The starting design is a 124-residue nanobody (VHH) modelled with all three CDR loops against its target, a PD-(D/E)XK nuclease family transposase.

Target sequence: MINSLQIKLHKGQLDELKDEPASLLSFLNVIFKPLSANYEQLKHALEREFRPEGSPEVTRLNFDRIKFDENTGQGSFRIVLDIDYAFGCEDLVTHKKNQTSEWTFIVDYKLLIINLYSSPFIDSRSTAEEF

Starting binder sequence: EVQLVESGGGLVQPGGSLRLSCAASGFDIELFRMSWVRQAPGKGLEWIGRILTSGTTNYNPSLESLVTISRDNSKNTLYLQMNSLRAEDTATYYCARTSFLYDYGNIKYYMDVWGQGTTVTVSS

Numbering runs sequentially along each chain and follows no antibody scheme. CDR1 and CDR2 meet a helix at target K18 and D19. CDR3 covers target P21 and follows the stretch from target R65 to N71, pairing with its backbone through binder F100, Y102 and Y104. Every structure and binding outcome here comes from computation rather than experiment. Each design is built on, and compared with, the best so far, called the reference.

## Design 1: I107V

Binder I107, in CDR3, rests against target P21 and A22. Where I107V is made, predicted affinity is essentially preserved, and the edit is not kept. Valine reaches both residues, suggesting that isoleucine's extra carbon adds little.

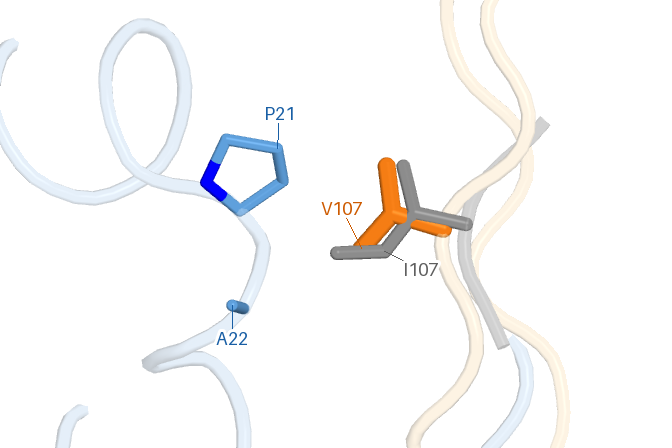
I107V beside target P21 and A22, with the old side chain gray, the new one orange and target residues blue. In every panel, a dashed line is a polar contact in that particular model; the description keeps to bonds found in a majority of the models.

## Design 2: R97Y/S99Q/F100K

In CDR3, binder R97 and S99 contact target N71, while binder F100 nestles among target K18, P21, F68 and E70. The binder with R97Y/S99Q/F100K is predicted to fall far below the reference. It cannot be placed reliably. Losing the aromatic ring is a plausible cause, but no edit is isolated.

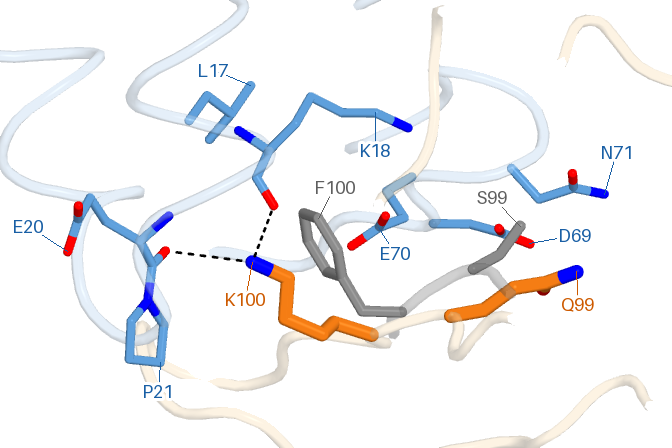
F100K and S99Q with target K18, P21, E70 and N71.

## Design 3: F32W

Binder F32, in CDR1, only grazes target K18 and E70. Assessed with F32W, the binder is predicted to outperform the reference and takes its place. Tryptophan lies against target E70, N71 and Y109, its larger ring probably spanning a gap that phenylalanine leaves open.

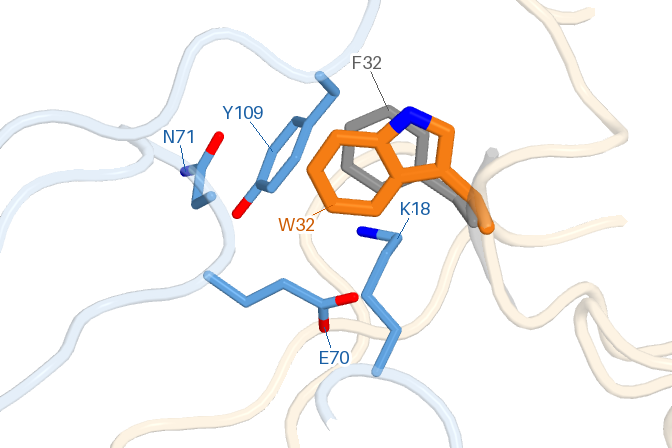
F32W with target K18, E70, N71 and Y109.

## Design 4: L31W

Binder L31, in CDR1, touches target Y109 and hydrogen-bonds through its backbone to target K18. As a result of L31W, predicted affinity decreases. Tryptophan keeps these contacts and adds target K11, but binder T53 no longer packs against target D19. The bulk may unsettle neighbouring CDR2.

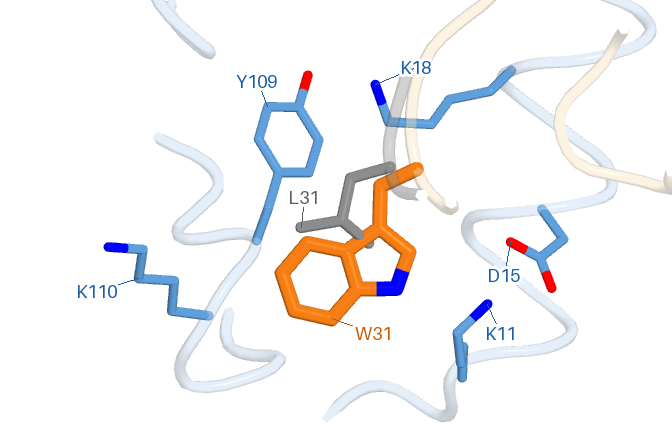
L31W with target K11, K18 and Y109.

## Design 5: L101H

Binder L101, in CDR3, leans on target D69. L101H leaves predicted binding about as it was and is not kept. Histidine only brushes target F68 and D69, while binder D103 gains contact with target K67, perhaps compensating.

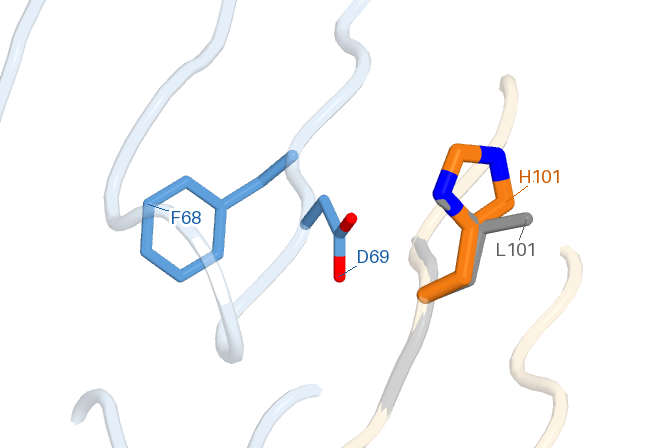
L101H with target F68 and D69.

## Design 6: W32K/R33K

In CDR1, binder W32 covers target E70, N71 and Y109, and binder R33 hydrogen-bonds to the backbone of target D19. Where W32K/R33K is made, predicted affinity drops. Binder K32 hydrogen-bonds to target N71, while binder K33 bonds to the backbone of target K18 and forms a salt bridge with target E70. These polar contacts apparently cannot replace the ring's packing.

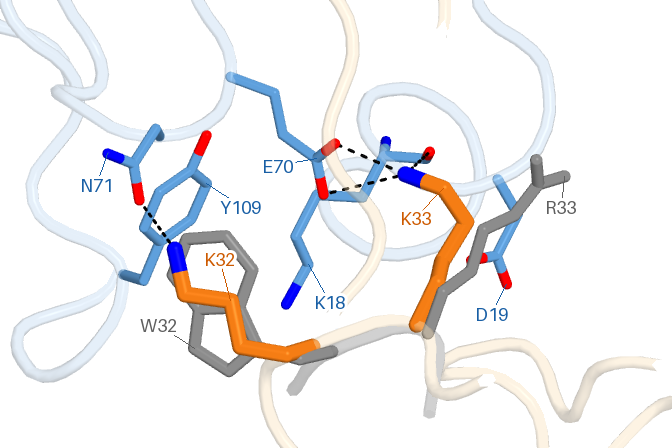
W32K/R33K with target K18, D19, E70, N71 and Y109.

## Design 7: W32R

Binder W32, which lies against target E70, N71 and Y109, now changes alone. The binder with W32R is predicted to underperform the reference. Arginine hydrogen-bonds to target N71, but the ring's packing disappears, as does that of binder L31 on target Y109 and binder T53 on target D19. The site seems to need a broad surface more than a long side chain.

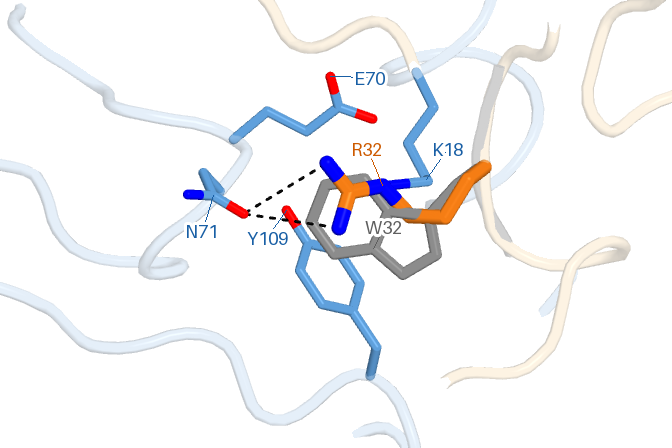
W32R with target K18, E70, N71 and Y109.

## Design 8: R33E/S54D/S99T

Binder R33 and S54, the latter in CDR2, hydrogen-bond to target D19, and binder S99 touches target N71. Assessed with R33E/S54D/S99T, the binder is predicted to perform far worse than the reference. No dependable pose emerges. The new carboxylates may be repelled by target D19 and E70, though threonine could also contribute.

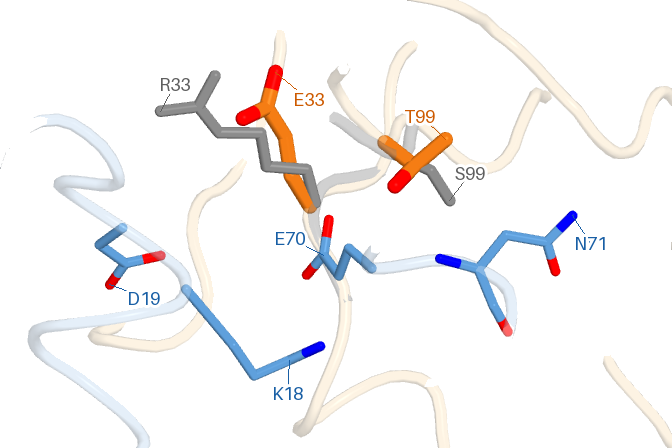
S99T and R33E laid onto the earlier design's pose, with target K18, D19, E70 and N71.

## Design 9: R33D/S54A/Y102I

Binder R33 and S54 engage target D19, while binder Y102, in CDR3, sits on target P21, L24, I66 and F68. As a result of R33D/S54A/Y102I, predicted affinity decreases sharply. The placement is uncertain. Added negative charge, a missing serine hydroxyl and poorer coverage of the hydrophobic patch could each matter.

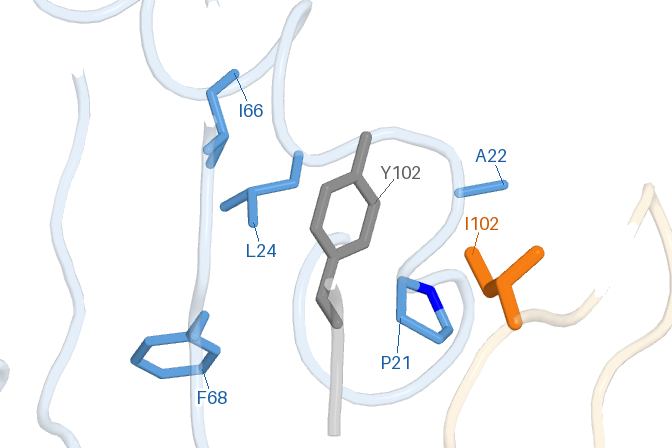
Y102I laid onto the earlier design's pose, with target P21, L24, I66 and F68.

## Design 10: S54D/R97S/T98L

Binder S54 hydrogen-bonds to target D19; in this reference, CDR3 residues R97 and T98 merely skim target N71 and E70, respectively. The effect of S54D/R97S/T98L is to greatly reduce predicted binding. The model settles on no clear pose. Adding an acid and removing an arginine probably suits this acidic surface poorly.

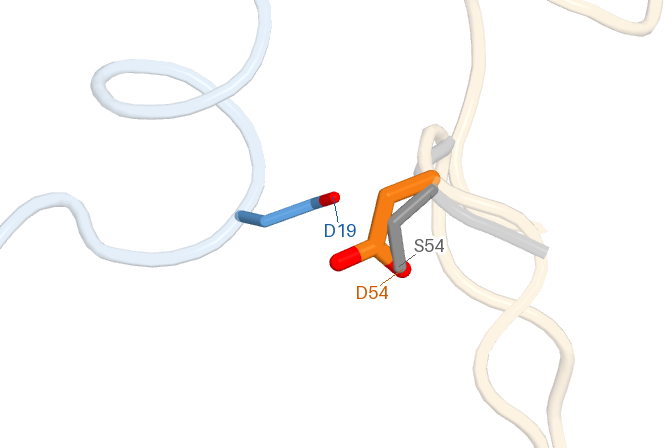
S54D laid onto the earlier design's pose, with target D19.

## Design 11: S99G

Binder S99 rests against target N71. Where S99G is made, predicted affinity falls. Glycine hardly reaches target E70 and N71, although binder R33 gains a salt bridge with target E70. Removing the side chain likely costs packing and may loosen CDR3.

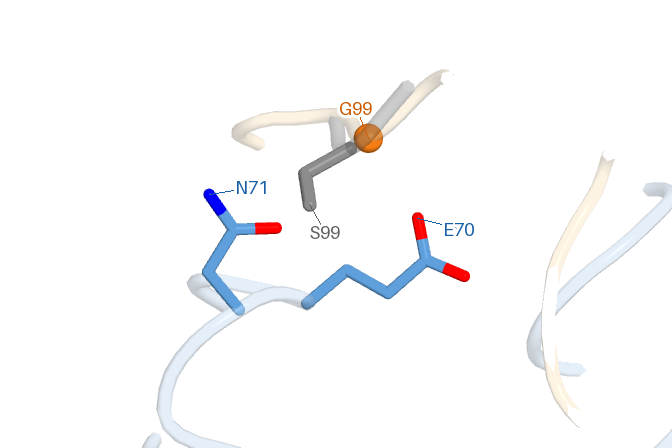
S99G with target E70 and N71.

## Design 12: S54R/I107V

Binder S54 hydrogen-bonds to target D19, and binder I107 touches target P21 and A22. The binder with S54R/I107V is predicted to outbind the reference, and both edits carry forward. Arginine retains the backbone hydrogen bond, forms a salt bridge with target D19 and lies against target D15; valine keeps isoleucine's contacts. Since I107V alone changes little in the starting design, the charge pairing is the likelier cause.

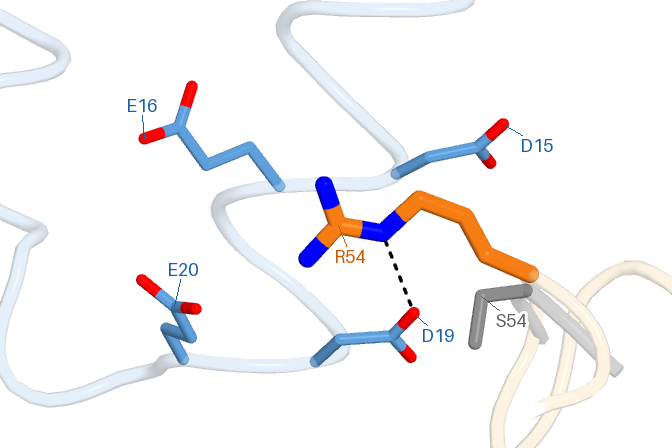
S54R with target D15, E16, D19 and E20.

## Design 13: W32K/R33W/Y109V

Binder W32 covers target E70, N71 and Y109, and binder R33 bonds to the backbone of target D19. The binder's own Y109, in CDR3, touches target P21. Assessed with W32K/R33W/Y109V, the design is predicted to trail the reference by far. Lysine bonds to target E70 and N71, the new tryptophan contacts target K18, D19 and P21, and valine makes no lasting contact. Lost aromatic packing at binder positions 32 and 109 may outweigh the additions.

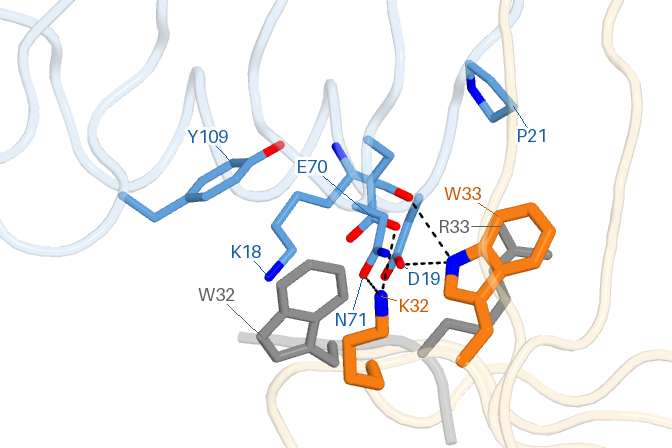
W32K and R33W with target K18, D19, P21, E70, N71 and Y109.

## Design 14: W32F

Binder W32, still against target E70, N71 and Y109, returns to phenylalanine. As a result of W32F, predicted affinity decreases steeply. The smaller ring scarcely meets target K18 and E70, which suggests that aromatic character is insufficient without tryptophan's reach.

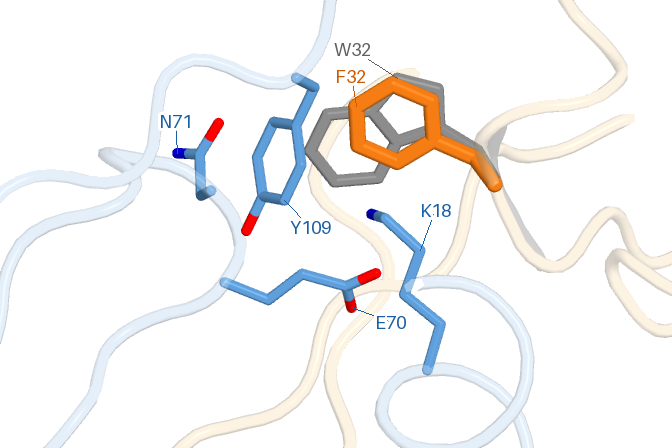
W32F with target K18, E70, N71 and Y109.

## Design 15: R33K/D103T/K108R

Binder R33 bonds to the backbone of target D19. In CDR3, binder D103 grazes target I66 and K67, and binder K108 has no persistent partner. What R33K/D103T/K108R does is boost predicted binding, making this design the reference.

Lysine packs against target K18, hydrogen-bonds to its backbone and forms a salt bridge with target E70, while binder T53 gains a hydrogen bond to target D15. Contacts at the other edited positions are unchanged. The salt bridge may help, as may removing an acid, but these edits are not tested separately.

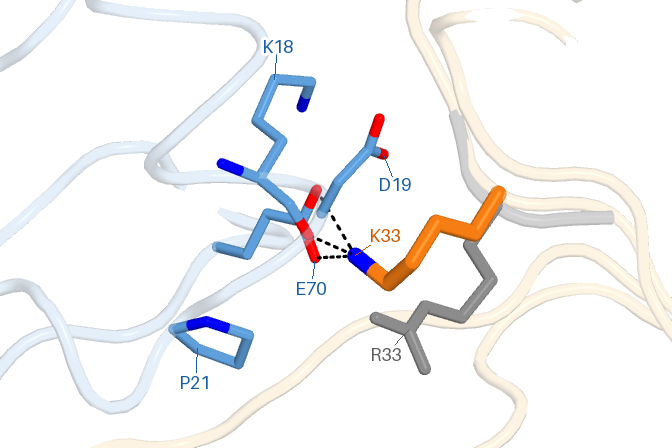
R33K with target K18, D19, P21 and E70.

## Design 16: Y102Q/Y104K/Y110D

In CDR3, binder Y102 covers target P21, A22, L24 and I66, binder Y104 lies along target R65 and K67, and binder Y110 hydrogen-bonds to target D69. Where Y102Q/Y104K/Y110D is made, predicted affinity plunges. Glutamine retains only target L24 and the backbone pairing with target F68, while lysine and aspartate hold no stable contact. Lost ring packing probably contributes, and each new charge may be repelled by like charges on the target.

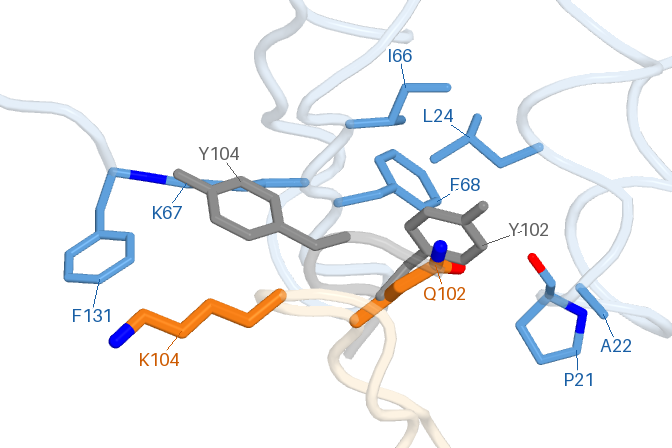
Y102Q and Y104K with target P21, A22, L24, I66, K67 and F68.

## Design 17: L31M/S99W

Binder L31 bonds through its backbone to target K18, and binder S99 touches target N71. The binder with L31M/S99W is predicted to underperform the reference. Methionine adds contact with target Y109 and tryptophan with target E70, but binder R97 loses its hydrogen bond to target N71, and binder K33 and F100 lose some packing. Crowding by either edit is a possible explanation.

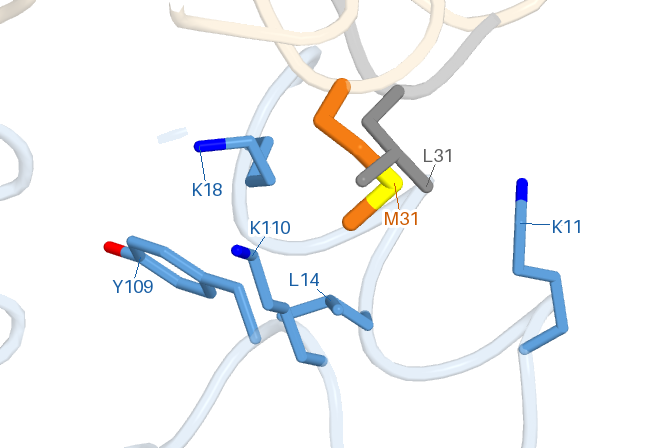
L31M with target K11, L14, K18, Y109 and K110.

## Final design

Design 15 is the best overall, with predicted binding far stronger than that of the start. It carries F32W/R33K/S54R/D103T/I107V/K108R, and its interface is modelled with confidence.

Final binder sequence: EVQLVESGGGLVQPGGSLRLSCAASGFDIELWKMSWVRQAPGKGLEWIGRILTRGTTNYNPSLESLVTISRDNSKNTLYLQMNSLRAEDTATYYCARTSFLYTYGNVRYYMDVWGQGTTVTVSS

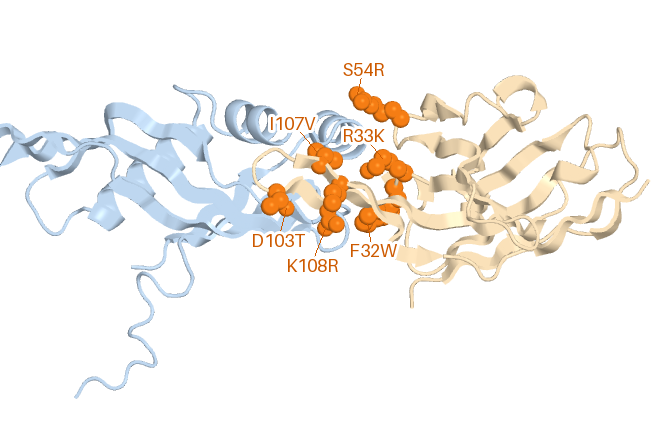
The whole final complex, with the target pale blue, the binder pale orange and side chains that differ from the start as orange spheres.

## What the target favors

The predictions favor tryptophan at binder position 32, against target E70, N71 and Y109; phenylalanine and arginine both do worse. They also favor designs that offer positive charge to the target's acids, with binder R54 near target D15 and D19 and binder K33 near target E70, although that evidence comes from combined edits.

In CDR3, the favored designs retain aromatic F100, Y102 and Y104, which pair with the target backbone and cover the surface around target P21 and I66. They also keep binder Y109 on target P21, binder Y110 on target D69, and binder R97 and the small S99 beside target N71. Binder position 101 tolerates histidine, and 107 valine.

The predictions argue against tryptophan at binder position 31 and glycine at 99. They most strongly disfavor combinations that strip aromatic rings from the interface or introduce acids at binder positions 33 and 54.